Researcher: The target is an ATP-dependent DNA ligase family profile domain-containing protein from Alphaproteobacteria, possibly a single domain of it, and the binder is a 116-residue nanobody. How does the starting design sit?

Target sequence: MRGRKKPHGTENFILFDVVYQDGTRSSRRRIPSTHVGGLDGDKAVAALIEEQDRKIAEMSGVRRSPVKTFVRSSGQ

Starting design: QLQLVESGGGLVQAGGSLRLSCTASGSFSNMGWFRQGPGKEREFVAVILEPDQDEYYVDSVKGRFTISRDNAKNTLYLQMNSLKSEDTAVYYCAARSPSRGPVRYWGKGTRVTVSS

The predicted pose of the binder on its target:
């Protein structure tokens, strides 16, 4: 079990729709399935969404408001 | 000197495709594409993020545009399919350097015109 293997091809993701505190939305955010449903559950997903948002803001120069809530996107 | 040079813009009919390139003269971390339409503010289009190469797109281009990066050629790409007249803009490459603080670098832009 010490060997580390990276998946090849399409990785498994779960899609989330995000609502921000300022009322704006971001749809179909891709979160690796390995971070969903564990003991850290929603906290782990929220942290990944916010980390993605920080990196995007560093590129765009425009900051997102904090996440208010998120749900799995329909059709999964 | 760190530079970003875009190419691949042009005139294309609606429904058509173009591929933009951005050649970097040095090493950058996160890279992305922005655009500025006539009379509009510059807007975010897509970014590819280090270290996992995660891609994020503005909603209006999802499913039509694909960002990609060839690190061996120091080149960022934007494949634009199913182009619409509202995609008409000057497209800018942008990047962050991991070693030079918060400074964001920009190319001079390449013009894309989508005719109906």
């Amino acid at each position: 079990m010490r060997g580390r293997k990276k998946p090849h091809g399409t990785e498994n993701f779960i899609l989330f729709d995000v609502v921000y505190q300022d009322g704006t939305r971001s749809s179909r955010r891709r979160i690796p399935s390995t971070h969903v449903g564990g003991l850290d559950g929603d906290k782990a997903v929220a942290a990944l969404i916010e980390e993605q948002d920080r990196k995007i803001a560093e590129m765009s120069g425009v900051r997102r408001s904090p996440v208010k809530t998120f749900v799995r996107s329909s059709g999964q | 000197q760190l530079q970003l040079v875009e190419s691949g813009g042009g005139l294309v009919q609606a429904g058509g495709s173009l591929r933009l390139s951005c050649t970097a003269s040095g090493s950058f971390s996160n890279m992305g594409w922005f655009r500025q339409g006539p009379g509009k503010e510059r807007e975010f289009v897509a970014v590819i993020l280090e270290p996992d190469q995660d891609e994020y797109y503005v909603d209006s281009v999802k499913g039509r545009f694909t960002i990609s990066r060839d690190n061996a050629k120091n080149t960022l790409y934007l494949q634009m399919n199913s182009l619409k007249s509202e995609d008409t803009a000057v497209y800018y490459c942008a990047a962050r350097s991991p070693s030079r603080g918060p400074v964001r670098y920009w190319g001079k832009g390449t013009r894309v015109t989508v005719s109906s």

Modeller: It has no reliable placement on the target. All effects on binding here are estimated from computed structures, and neither is tested by experiment. Numbering is sequential along each chain, with no antibody scheme. Each variant applies substitutions to the working design, meaning the best binder so far.

Researcher: What is the expected binding outcome of Y56S/R104G?

Modeller: Probably diminished binding. The binder loses an aromatic ring just after CDR2, its second binding loop, and a long cationic side chain near the end of CDR3. Both replacements offer less surface for packing, but without a dependable pose I cannot name a lost contact.

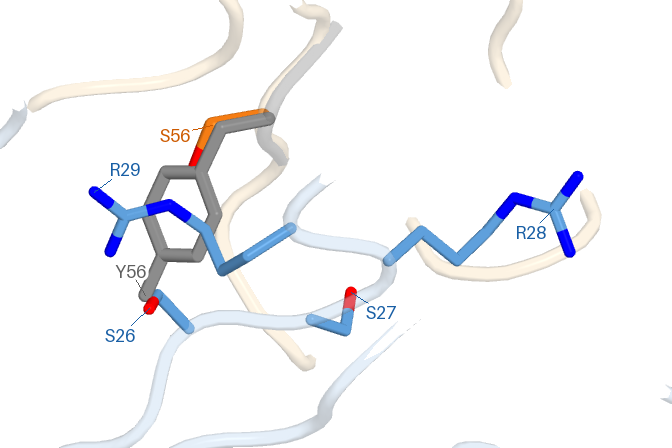
Y56S near target S26, S27, R28 and R29, with the old binder laid onto the new pose, the old side chain gray, the new one orange and target residues blue. The close-ups each come from a single predicted structure, whose polar contacts are dashed; a bond that most other predictions lack is treated as absent in the text.

Researcher: What is the expected affinity change for the M31F/A94L/R96H variant?

Modeller: A predicted decrease. Binder position 31 usually faces the nanobody's core, and 94 lies at the base of CDR3. Both grow bulkier, while histidine largely removes the charge at 96. The placement is too uncertain to show which matters.

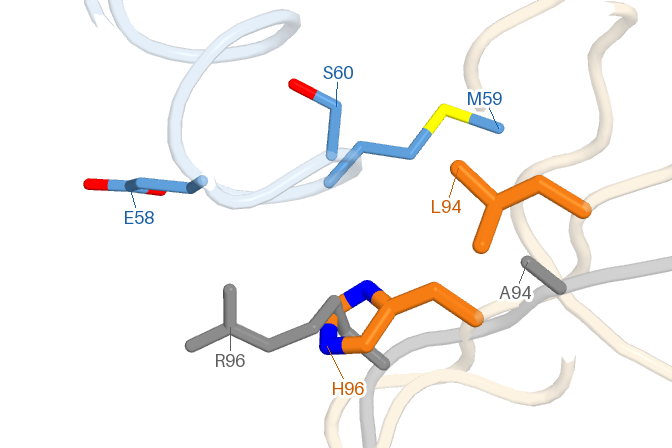
R96H and A94L, with target E58, M59 and S60.

Researcher: Tell me what A94W/R96Y does to affinity for the target.

Modeller: It is predicted to lower it. Two large aromatics replace a methyl group and a flexible cation early in CDR3. Such rings can bury considerable surface when they meet a matching site, but no convincing pose emerges here.

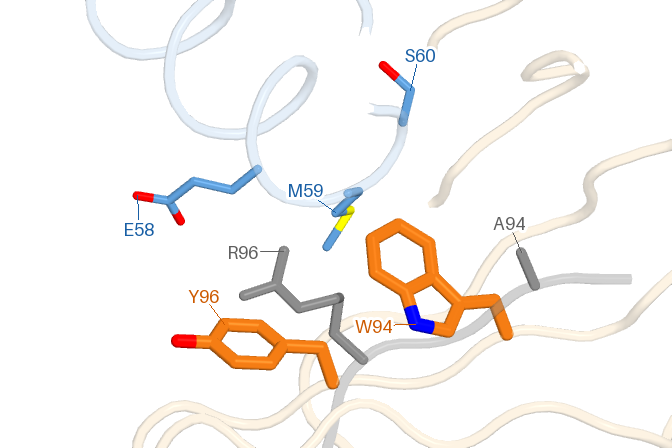
R96Y and A94W, with target E58, M59 and S60.

Researcher: If you tried G32I/P51T in the binder, what outcome for binding would you anticipate?

Modeller: I would expect a decline. Isoleucine adds a branched side chain on the strand after CDR1, and threonine releases proline's backbone constraint in CDR2. Neither design docks reliably, so contacts cannot explain the result.

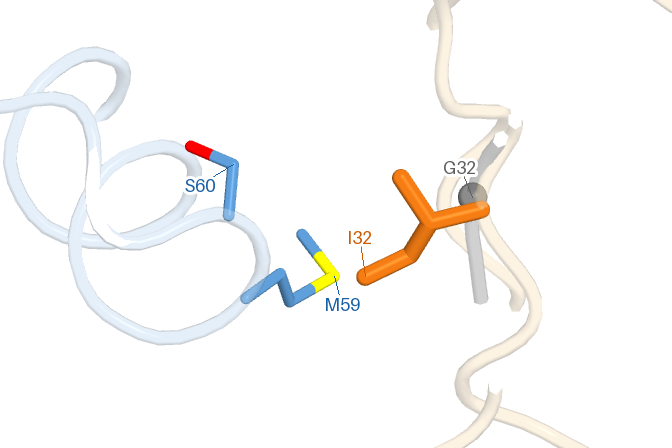
G32I, with target M59 and S60.

Researcher: Briefly: M31I/G32I/E50W and binding?

Modeller: The prediction is that it impairs it. This puts adjacent isoleucines after CDR1 and exchanges a CDR2 acid for tryptophan. The binder becomes more hydrophobic without finding a definite site on the target.

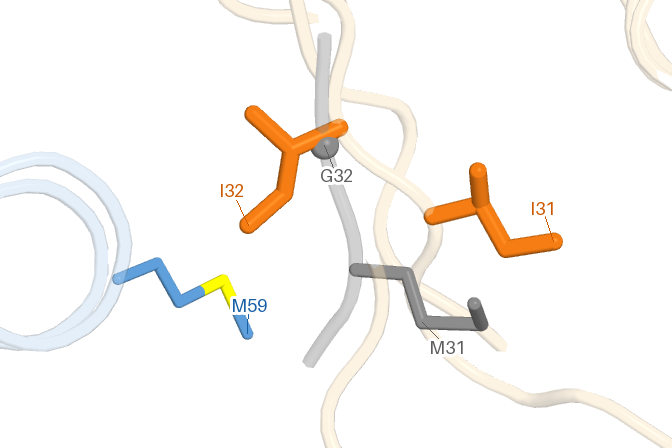
G32I and M31I, with target M59.

Researcher: Does G32R/R104S make this a better binder?

Modeller: No, a worse one, as modelled. One arginine appears on the strand after CDR1 and another leaves CDR3, so positive charge moves while the net charge holds. Where either side chain meets the target is unresolved.

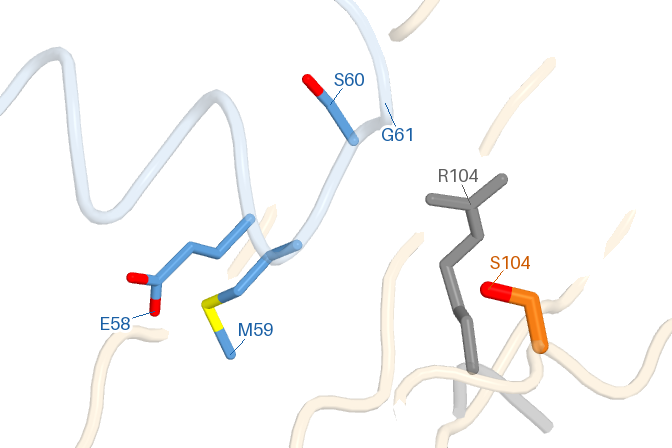
R104S, with target E58, M59, S60 and G61.

Researcher: What binding outcome is expected from N30Y/G32I/R104I?

Modeller: Probably weaker binding, by the prediction. An amide at the end of CDR1 becomes aromatic, and isoleucines replace the nearby glycine and the CDR3 arginine. The extra nonpolar surface brings no settled interface.

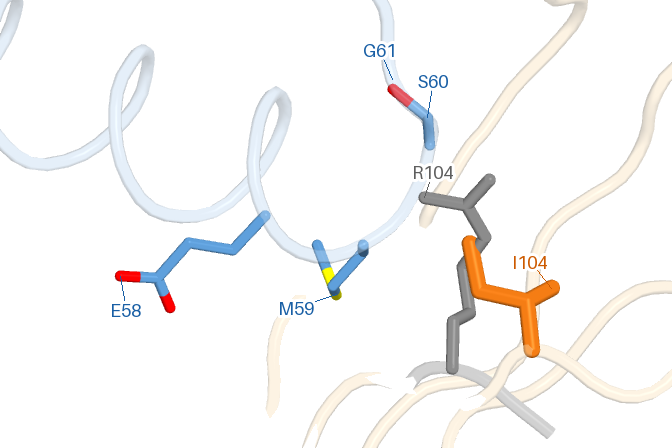
R104I, with target E58, M59, S60 and G61.

Researcher: What affinity change do you expect for M31L/V47F/R104Y?

Modeller: A computed decrease. Leucine is a conservative exchange at an inward-facing position, while the other substitutions add rings just before CDR2 and late in CDR3. With the pose in doubt, I cannot separate effects on the fold from effects at the interface.

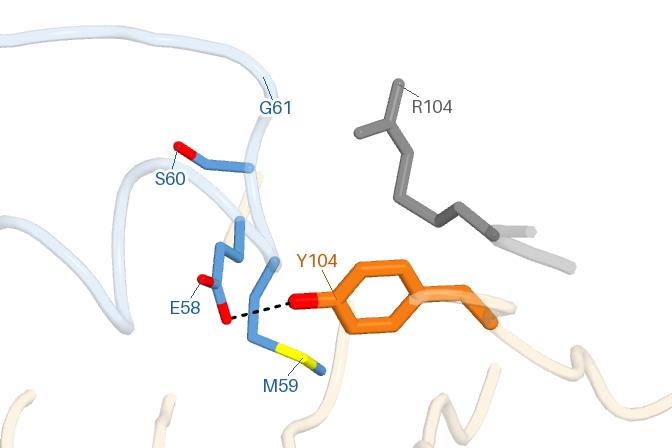
R104Y, with target E58, M59, S60 and G61.

Researcher: Tell me what M31L/P51E does to affinity.

Modeller: It lowers the predicted affinity. Alongside the leucine, glutamate replaces the rigid proline in CDR2, adding negative charge between binder E50 and D52. No trustworthy pose shows a target partner for that charge.

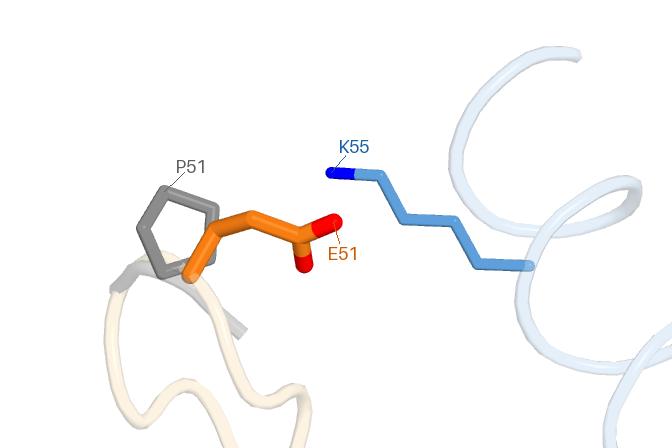
P51E, with target K55.

Researcher: What would you anticipate for binding with Y56W/R96Y?

Modeller: A decline is predicted. The aromatic after CDR2 grows larger and loses its hydroxyl, and position 96 in CDR3 can no longer form a salt bridge. The binder's orientation is undetermined, which leaves the cause open.

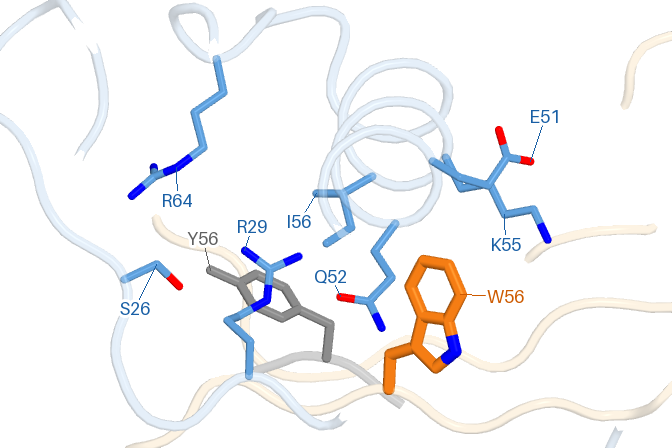
Y56W, with target residues including Q52, K55, I56 and R64.

Researcher: Briefly: G32D/Y56M and binding?

Modeller: It impairs modelled binding. Aspartate places a charge where the strand had no side chain, and flexible methionine replaces the tyrosine ring. Burying an unpaired acid is generally costly, though the placement is too doubtful to say that happens here.

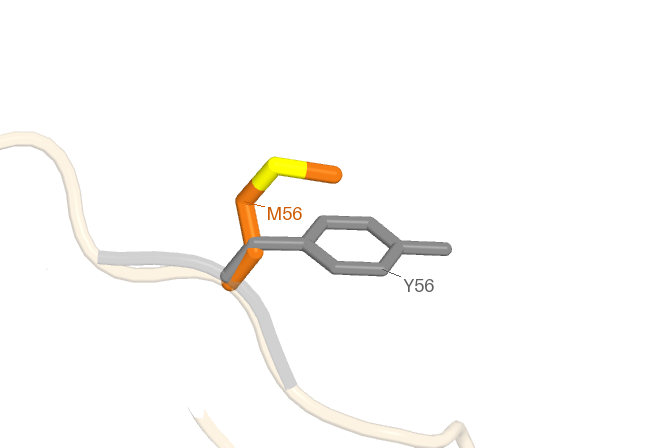
Y56M, with the old binder laid onto the new pose and no target residue close enough to be drawn.

Researcher: Does Y56V/A94F/R96D make the binder better?

Modeller: No, it is predicted to be worse. Position 56 shrinks, the base of CDR3 gains a ring, and the charge at 96 reverses. These quite different changes arrive together, with no reliable contacts to tell their effects apart.

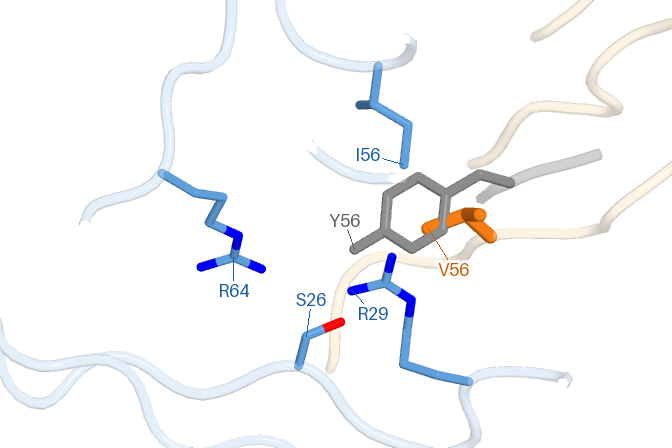
Y56V, with target S26, R29, I56 and R64.

Researcher: What is the expected binding outcome of L49Q/R104I?

Modeller: Diminished binding is expected. CDR2 trades a hydrophobic side chain for a polar one, while CDR3 trades a charge for a hydrophobic one. No clear docking arrangement accounts for the drop, and the starting sequence remains the working design.

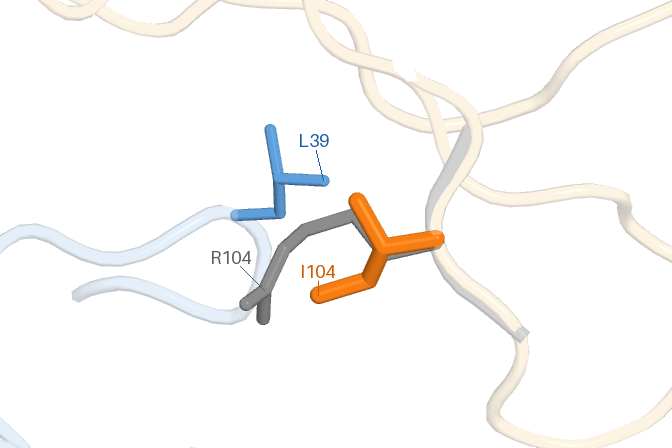
R104I near target L39, with the old binder laid onto the new pose.

Researcher: What is the expected affinity change for Q53G/D54N?

Modeller: A large predicted increase, and the binder now takes a well-defined pose. Both substitutions sit in CDR2. Binder N54 rests against R29 and R30 on a target strand and hydrogen-bonds to the backbone of R30, while binder G53 only grazes that arginine.

Glycine may let the loop turn in a way glutamine disfavors. Asparagine keeps roughly aspartate's shape but removes a charge from an acidic loop and can donate hydrogen bonds as well as accept them, which may suit an exposed backbone. Neither substitution is isolated, so the credit belongs to the pair. Both enter the working design.

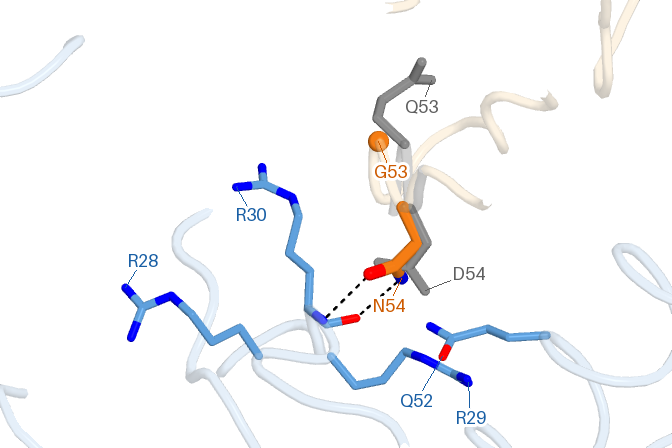
D54N and Q53G near target R28, R29, R30 and Q52, with the old binder laid onto the new pose.

Researcher: Tell me what E50W/P51G/R104K does to affinity for the target.

Modeller: It raises the predicted affinity. In CDR2, binder E50 only brushes target K55, and its replacement W50 has no consistent target contact. Position 51 lightly touches target F13 as either proline or glycine. In CDR3, lysine keeps arginine's packing against target M59 but loses its hydrogen bond to the backbone of target E58.

These contacts do not explain the gain. A more flexible, less acidic CDR2 might settle more easily, but that is an inference. All three substitutions are carried forward.

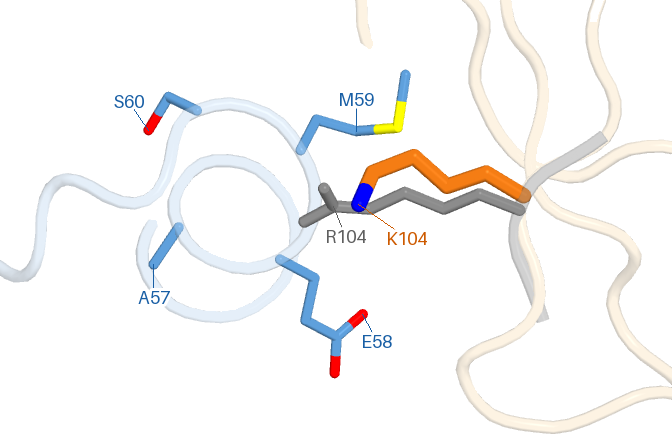
R104K, with target A57, E58, M59 and S60.

Researcher: If you tried G32I/K104L, what would you anticipate for binding?

Modeller: A large predicted decline. Binder I32 presses against target M59, which glycine scarcely reaches, but L104 only skims that methionine where lysine lies firmly against it. Elsewhere, binder F34 and F44 both lose their packing with M59, and binder L49 loses its packing with target K55. Binder Y56 gains contact with target R64.

One reading is that isoleucine takes space the methionine needs to reach the phenylalanines, shifting the target helix. The shorter, branched leucine could also contribute. The working design keeps G32 and K104.

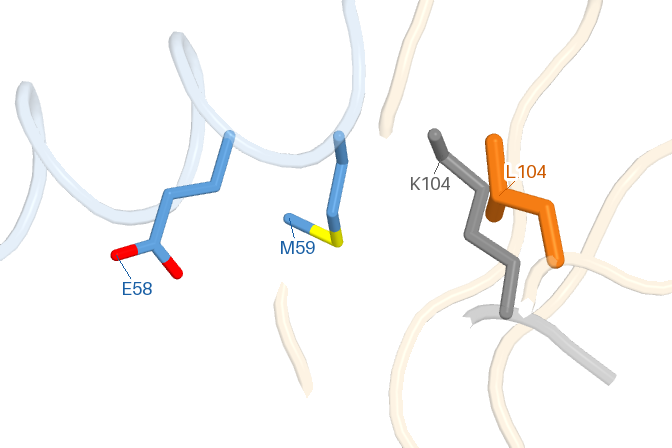
K104L, with target E58 and M59.

Researcher: Briefly: N30E/K104M and binding?

Modeller: Essentially no predicted effect. Binder N30 makes only glancing contact with target K55 and M59. Glutamate packs against both, but also approaches the like charge of target E58, so repulsion may offset the closer fit. Binder M104 preserves the packing with M59, suggesting that a long, unbranched chain can supply this contact without a charge. The two substitutions could also be cancelling each other. Neither is carried forward.

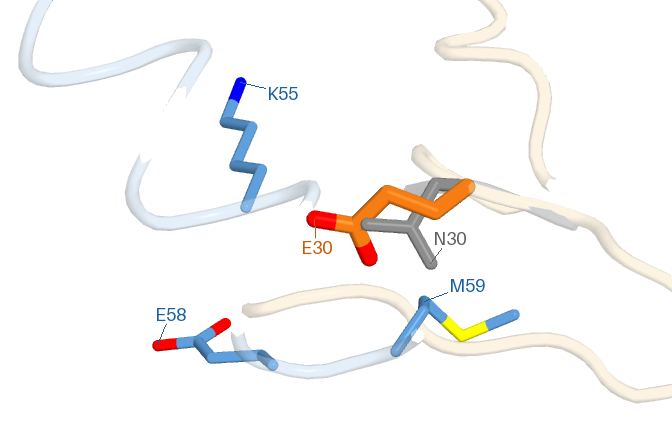
N30E, with target K55, E58 and M59.

Researcher: Which design is best overall?

Modeller: The one carrying E50W/P51G/Q53G/D54N/R104K. It is predicted to bind far better than the start, with a confidently modelled interface.

Final design: QLQLVESGGGLVQAGGSLRLSCTASGSFSNMGWFRQGPGKEREFVAVILWGDGNEYYVDSVKGRFTISRDNAKNTLYLQMNSLKSEDTAVYYCAARSPSRGPVKYWGKGTRVTVSS

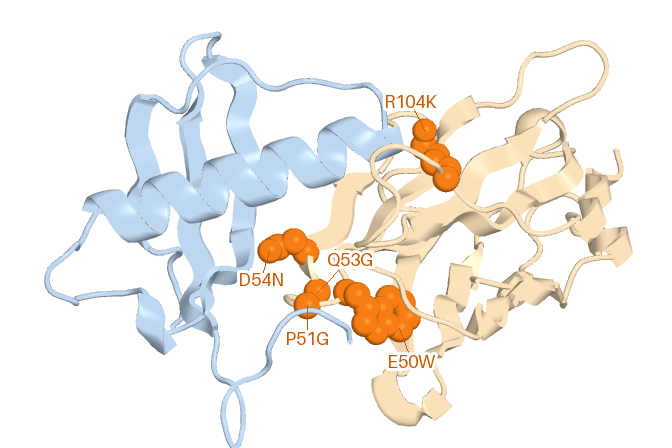
The whole final complex, with the target pale blue, the binder pale orange and the side chains that differ from the start as orange spheres.

Researcher: What does this target want from a binder?

Modeller: The predictions favor a hydrophobic face against the target helix, centered on M59. Binder F34, F44 and V47 surround that methionine, with F44 also reaching target S60 and V47 reaching target I56. Binder L49 lies against target Q52, K55 and I56, and the ring of binder Y56 covers target I56, S60 and V62. From CDR3, R96 and K104 add long side chains against M59, and R96 forms a salt bridge with target E58. These roles come from the final model, since no variant changes one of them alone.

They also favor a flexible, polar CDR2 against the target's strands, with glycine at 53 paired with asparagine at 54. N54 hydrogen-bonds to the backbone of target R30. Binder D52 bonds to R30 through its own backbone, hydrogen-bonds to target Q52 and rests against target F13. W50 and G51 are favored together with K104, though they contribute little direct contact.

The predictions argue against adding a side chain at binder position 32 or replacing Y56 or R96. Every such variant fares worse, although always with other substitutions and mostly without a reliable pose. At 104, an unbranched chain keeps the modelled contact that leucine weakens, and an acid near target E58 shows no evident benefit. Above all, they favor leaving room for target M59 to reach the binder's aromatic face.